Q: The target is a DUF4926 domain-containing protein from Mucilaginibacter: MNPDELTGLTVMVHPLLWDDPAGRTGQIGVITEADRGQYDYLVRFDDKMRAHYSAGALQVLQPPEKLYELMENRATTLSPGVLNDLHTLVLLQRYGSARQFRTAFELVQQHEHLQPLATLSLEEALGEYRGCRVGR

The starting binder is a nanobody: QVQLQESGGGLVQAGGSLRLSCAASGSLASINLVGWYRQAPGKQRELLASITSRGITDYADSVKDRFTISRDNAKNTVYLQINSLKPEDTAVYYCNSFKFTGRGTLEEYWGQGTQVTVSS

The two are predicted to dock like this:
Amino acid sequence: MNPDELTGLTVMVHPLLWDDPAGRTGQIGVITEADRGQYDYLVRFDDKMRAHYSAGALQVLQPPEKLYELMENRATTLSPGVLNDLHTLVLLQRYGSARQFRTAFELVQQHEHLQPLATLSLEEALGEYRGCRVGR
Amino acid sequence: QVQLQESGGGLVQAGGSLRLSCAASGSLASINLVGWYRQAPGKQRELLASITSRGITDYADSVKDRFTISRDNAKNTVYLQINSLKPEDTAVYYCNSFKFTGRGTLEEYWGQGTQVTVSS
């Protein structure tokens, strides 16, 4: 996850968030402003309303390369249905539109077993980016 | 190998409706995503709607209040209901499908298209 490219990123408010003053748990929105010095992100939802969230409060989709790794490493232990869903998530991300990312999150929300496989917090995604790009 | 055949196009007056069909000759259940596109002469192909194997749908803003995508796995067919047609909807309508093999190879299939012509 490149922290300089977060505006426009589709995210989901963590569905298990304990205290969300905006009442948006599990809702899908798009980051419109990122304040990396405060780790604070302004998210716009379908009703045009906006709310601030920390990186730990937001979920993102696992990127296609990580989903391919998961499918390769778990090919014999995952059910054919789950493998098919993971492939669908790769396809939806490759189209790259905000609508297709919303479709991907909707798939994940309807199938609980996909959530731990196919999403991670934005905080985790930012940590993996730094770990993978030493010397940036 | 999956083959796709569109049908249901034709000449229709403005305000009318058509139901387009995308029949798959292979197993539709193994196809991850089916999309409906259109292309008018001299224009780029435009994605109108898509449906996943789980039945989750997506629509372009320009058509979401007039078009409905659905699937019938028993008939190996995906439908696009197109309502309140306007002359600017005149185009060749295509379905496509994407399928991953067990080794992550992406296979993309297109039908030959069906003409929709909307008269005033």

How does it sit?

A: It lies against a mostly helical surface. With sequential rather than antibody numbering, binder Leu33, Phe98, Phe100 and Leu106 gather around target Leu91, while binder Arg54 and Asp58 form salt bridges with target Asp85 and Arg99, respectively. All structures and outcomes here are computed predictions, not lab measurements.

Q: The first trial pairs Asn32Asp with Asp58Ala. Binder Asn32 hydrogen-bonds to target Asn84 and Thr88, and Asp58 pairs with target Arg99. Would these changes help or hurt?

A: Hurt, and badly, in the prediction. No reliable pose emerges. Losing the salt bridge and putting a charge against neutral partners could both contribute.

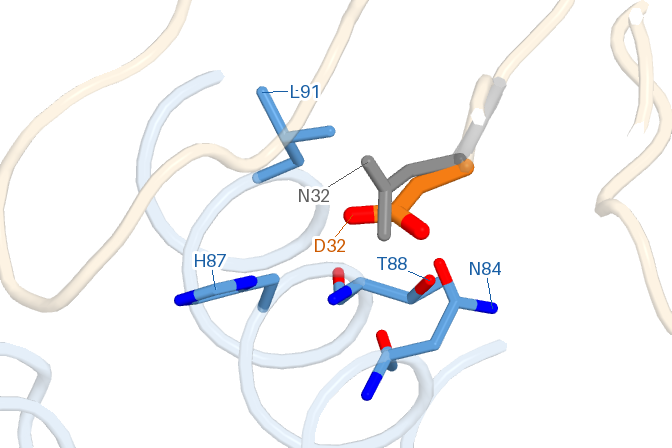
Asn32Asp overlaid on the parent pose near target Asn84 and Thr88, with the old side chain gray, the new orange and target residues blue. In every panel, a dashed line is a polar contact in that particular model; the discussion ignores those that don't recur across predictions.

Q: Binder Leu33 rests on target Leu91 and Leu92. Could Leu33Ile, with Asp58Tyr at the bridge to target Arg99, boost binding?

A: No, predicted binding falls sharply, and the placement is uncertain. Tyrosine cannot replace the negative charge, and isoleucine's branching may fit poorly.

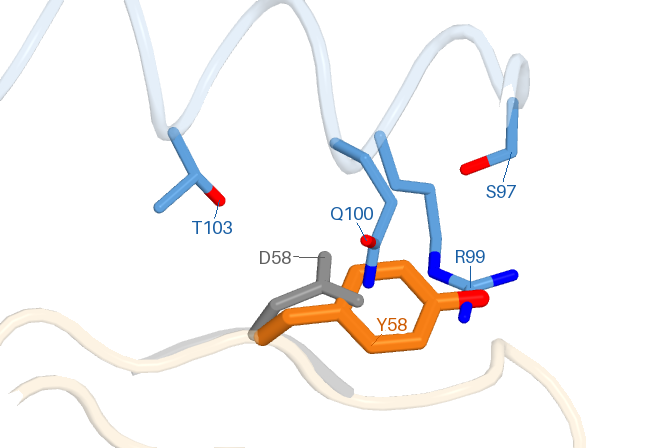
Asp58Tyr overlaid on the parent pose near target Arg99 and Gln100.

Q: Binder Asn32 bonds to target Asn84 and Thr88, and Thr52 also touches that threonine. True or false: Asn32Tyr with Thr52Ile weakens binding.

A: False; predicted binding improves, and this becomes the parent sequence, the base for further changes. Tyr32 lies against target Asn84, His87 and Leu91, while Ile52 reaches target Thr88, Leu92, Thr103 and Leu107. Binder Leu47 also meets target Gln100. Fuller nonpolar packing probably helps, though this trial cannot divide the credit.

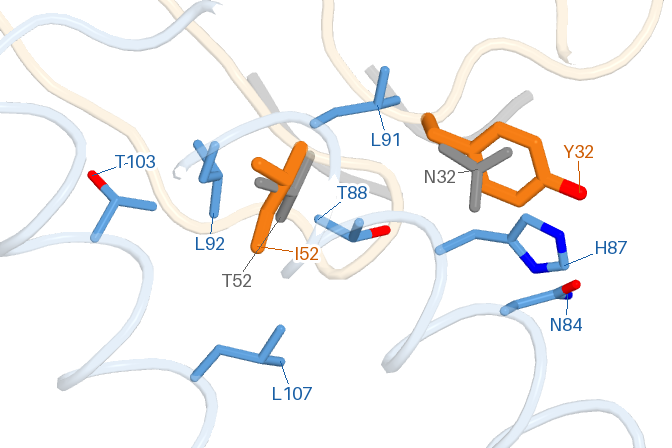
Asn32Tyr and Thr52Ile among target Asn84, His87, Thr88, Leu92 and Leu107.

Q: Binder Arg54 pairs with target Asp85 and leans on target Leu107 and His111; Asp58 holds target Arg99. Would Arg54Tyr with Asp58Ser help or hurt?

A: Hurt greatly, by prediction, leaving no dependable pose. Removing the charges behind both salt bridges is a plausible cause.

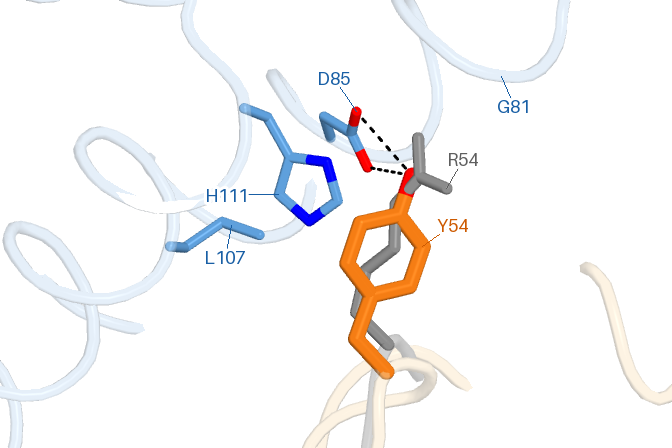
Arg54Tyr beside target Asp85, Leu107 and His111.

Q: Could Arg54Lys with Asp58Leu, at those same bridges to target Asp85 and Arg99, strengthen binding?

A: No, modelled binding is far weaker, and the pose is unresolved. Lysine keeps the positive charge but may lack arginine's reach, and leucine cannot form a salt bridge.

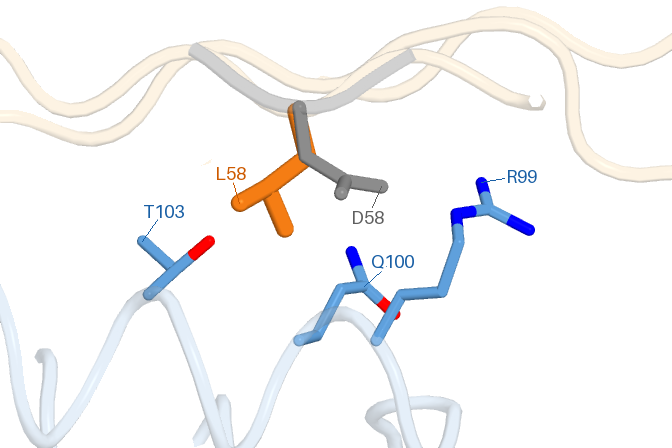
Asp58Leu overlaid on the parent pose near target Arg99 and Thr103.

Q: Binder Phe98 sits against target Leu91 and Tyr95. True or false: Phe98Thr binds less well than the parent sequence.

A: True, much less well in the prediction. Thr98 keeps target Leu91 but loses Tyr95. Binder Leu33 also slips off target Leu91, and binder Leu47 off target Gln100, suggesting that the ring supports the surrounding packing in this parent.

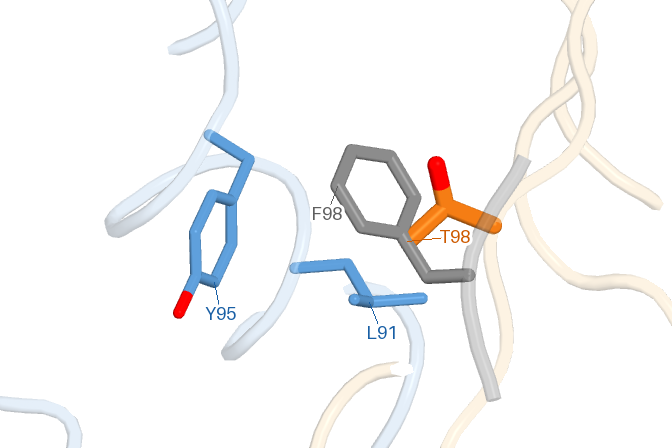
Phe98Thr beside target Leu91 and Tyr95.

Q: Binder Ile56 spans target Thr103, Glu106, Leu107 and Gln110. Would Ile56Thr help or hurt?

A: Hurt; expected binding drops. Thr56 reaches only target Thr103, so a smaller, more polar side chain seems to cover this helix less well.

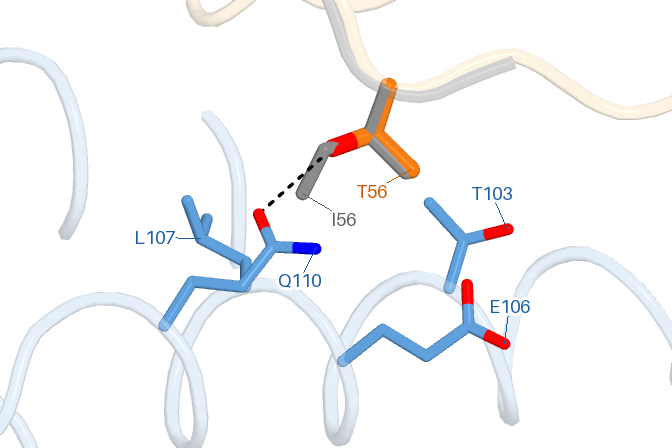
Ile56Thr beside target Thr103, Glu106, Leu107 and Gln110.

Q: Binder Arg54 contacts target Asp85, Leu107 and His111, while Thr57 just grazes target Thr103. Could Arg54Phe with Thr57Pro raise affinity?

A: No, predicted affinity drops steeply, with no trustworthy placement. Phenylalanine forfeits the salt bridge, and proline may distort the CDR2 loop.

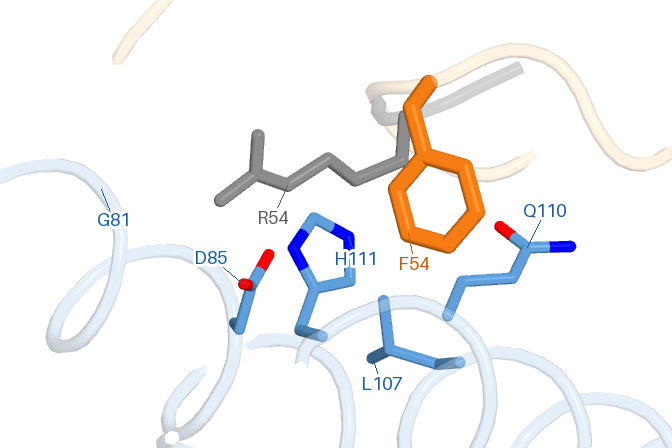
Arg54Phe near target Asp85, Leu107 and His111.

Q: Binder Ile52 nestles among target Thr88, Leu92, Thr103 and Leu107. True or false: Ile52Glu weakens binding.

A: True, and the computed loss is large. There is no settled pose to inspect, but burying a charge in this largely nonpolar pocket is probably costly.

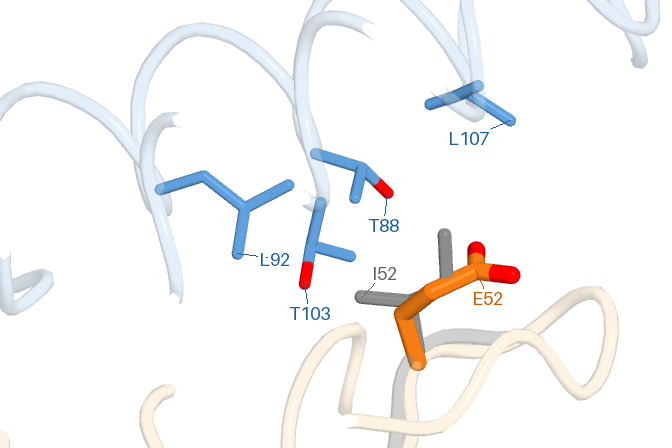
Ile52Glu among target Thr88, Leu92, Thr103 and Leu107.

Q: Binder Tyr32 touches target Asn84, His87 and Leu91, and Asp58 bridges to target Arg99. Would Tyr32Asp with Asp58Ala help or hurt?

A: Hurt severely, the prediction says, with no clear pose. The same residues fare poorly in the first trial, so binder Ile52 apparently cannot compensate for them.

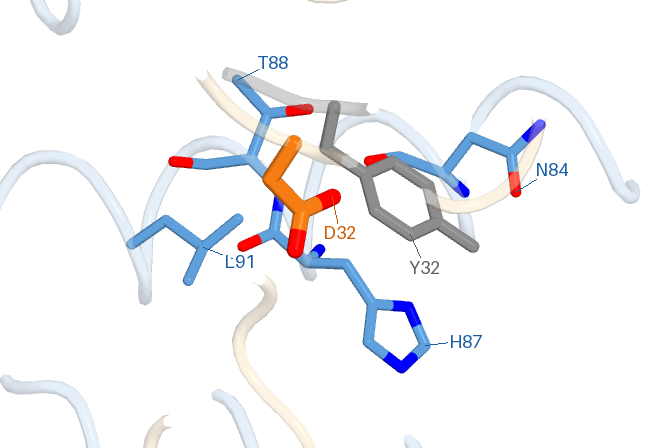
Tyr32Asp overlaid on the parent pose near target Asn84, His87 and Leu91.

Q: Could Leu33Tyr, where the binder's leucine touches target Leu91 and Leu92, boost binding?

A: Yes, predicted binding rises, making this the parent sequence. Tyr33 keeps both leucines, adds target Tyr95 and hydrogen-bonds to target Gln100. A ring with a polar tip seems to suit this patch's edge. Nearby, binder Leu47 moves from target Gln100 to Arg99, gaining a backbone hydrogen bond, while binder Ser50 and Tyr59 lose their respective bonds to those residues.

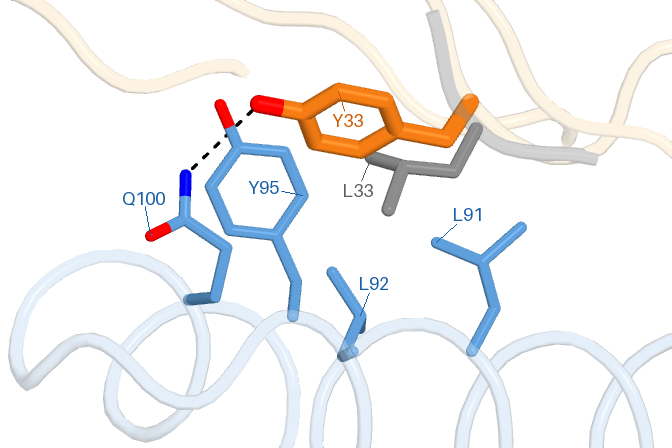
Leu33Tyr beside target Leu91, Leu92, Tyr95 and Gln100.

Q: Binder Asp58 pairs with target Arg99, and Leu106 touches target Leu91 and Arg94. True or false: Asp58Tyr with Leu106Val loosens binding.

A: True, drastically so in the prediction, and no pose is convincing. The missing salt bridge is again a suspect, though valine's shorter reach may matter too.

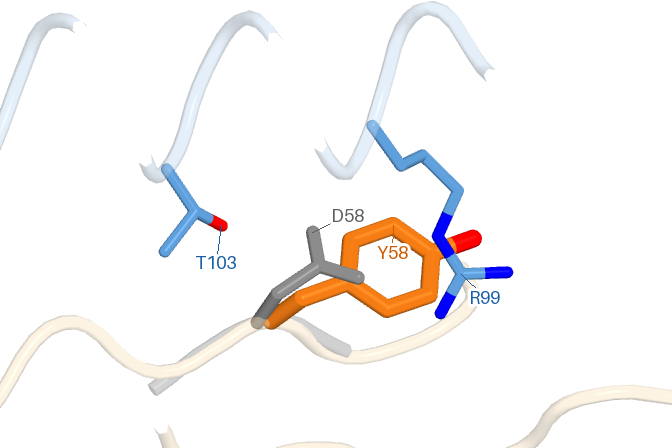
Asp58Tyr overlaid on the parent pose near target Arg99 and Thr103.

Q: Binder Tyr33 contacts target Leu91, Leu92, Tyr95 and Gln100; binder Phe100 covers target His87, Val90 and Leu91. Would Tyr33Gln with Phe100Met help or hurt?

A: Hurt; modelled binding is far poorer and the placement unclear. Swapping two rigid rings for flexible chains probably undermines packing around target Leu91.

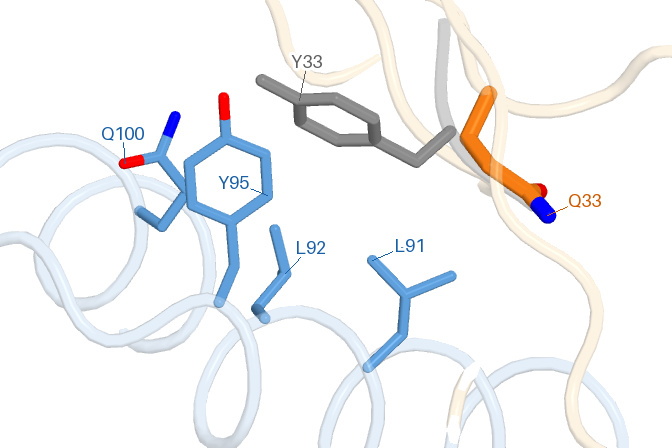
Tyr33Gln overlaid on the parent pose near target Leu91, Tyr95 and Gln100.

Q: Binder Arg54 engages target Asp85, Leu107 and His111, while Tyr59 only brushes target Arg99. Could Arg54Ala with Tyr59Thr improve binding?

A: No, expected binding is much weaker. Ala54 loses the salt bridge and scarcely reaches target Leu107 and His111. Thr59 gains a backbone hydrogen bond to target Arg99, but binder Leu47 loses that arginine, and binder Gly104 its bond to target Tyr68. The losses apparently outweigh the gain.

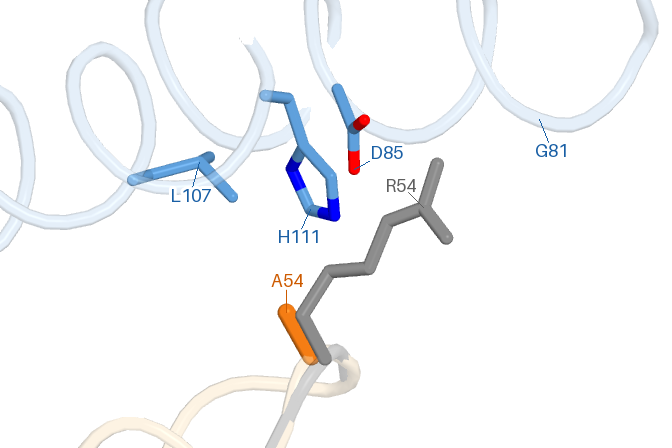
Arg54Ala near target Asp85, Leu107 and His111.

Q: Binder Tyr32 now rests on target Asn84 and His87. True or false: reverting it with Tyr32Asn weakens binding.

A: False; predicted binding stays about level, and the parent sequence keeps Tyr32. Asn32 hydrogen-bonds to target Asn84 and Thr88, perhaps offsetting the lost packing. This hints that Thr52Ile drives the earlier paired gain, although the background now differs.

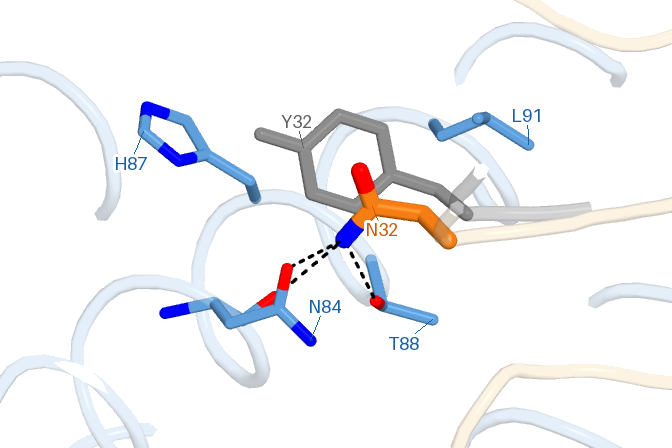
Tyr32Asn beside target Asn84, His87 and Thr88.

Q: Binder Phe98 touches target Leu91 and Tyr95, and Gly104's backbone bonds to target Tyr68 and Arg94. Would Phe98Thr with Gly104Arg help or hurt?

A: Help, by prediction, and both are kept. Arg104 forms salt bridges with target Glu65 and Glu72 and lies against target Tyr68, while binder Arg103 gives up the latter two. Thr98 retains target Leu91 and Tyr95 and hydrogen-bonds to that tyrosine, as does binder Asn96. Binder Tyr32 gains target Thr88.

Phe98Thr alone is very costly in the earlier parent, so either Arg104 outweighs that cost or the new surroundings, including binder Tyr33, may suit threonine better. Neither change can take sole credit.

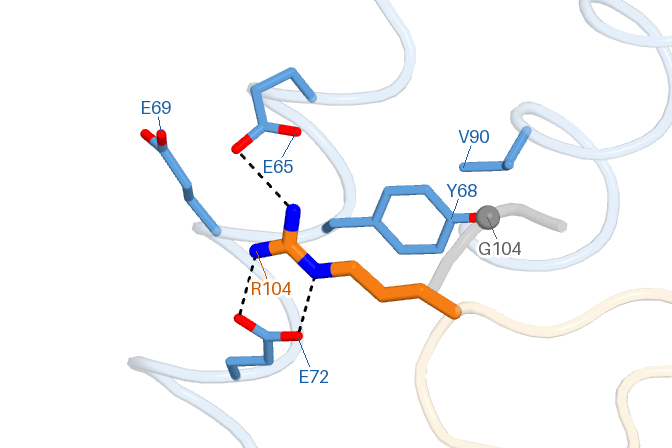
Gly104Arg near target Glu65, Tyr68 and Glu72.

Q: Which design is best overall?

A: The one carrying Asn32Tyr, Leu33Tyr, Thr52Ile, Phe98Thr and Gly104Arg: QVQLQESGGGLVQAGGSLRLSCAASGSLASIYYVGWYRQAPGKQRELLASIISRGITDYADSVKDRFTISRDNAKNTVYLQINSLKPEDTAVYYCNSTKFTGRRTLEEYWGQGTQVTVSS

Its predicted binding is far better than the starting design's, with a confidently modelled interface.

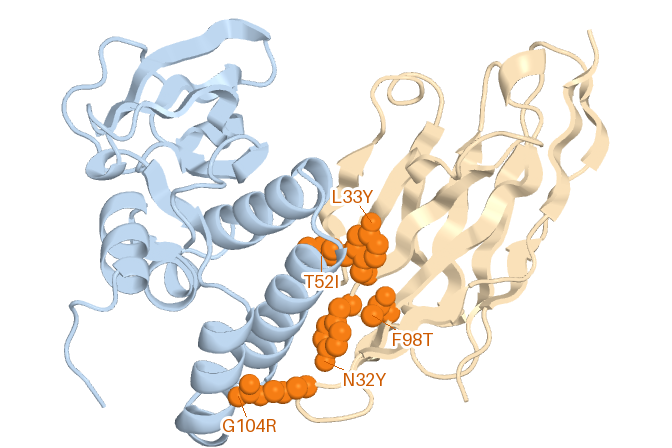
The final complex, with the target pale blue, the binder pale orange and side chains differing from the start as orange spheres.

Q: What does this target want from a binder?

A: The predictions favor a nonpolar center flanked by matched charges. Binder Ile52 and Ile56 cover the surface around target Leu107, Tyr33 combines packing on target Leu91 and Leu92 with a hydrogen bond, and Phe100 covers target His87 and Val90. Binder position 32 accepts tyrosine or asparagine.

Around that center, they favor binder Arg54 facing target Asp85, Asp58 facing target Arg99, and Arg104 facing target Glu65 and Glu72. Every trial replacing Arg54 or Asp58 fares far worse, although neither is ever changed alone.

They argue against giving up those bridges, placing a negative charge at binder position 52, or making position 56 smaller and polar. Threonine at binder position 98 is favored only in the design that also has Tyr33 and Arg104.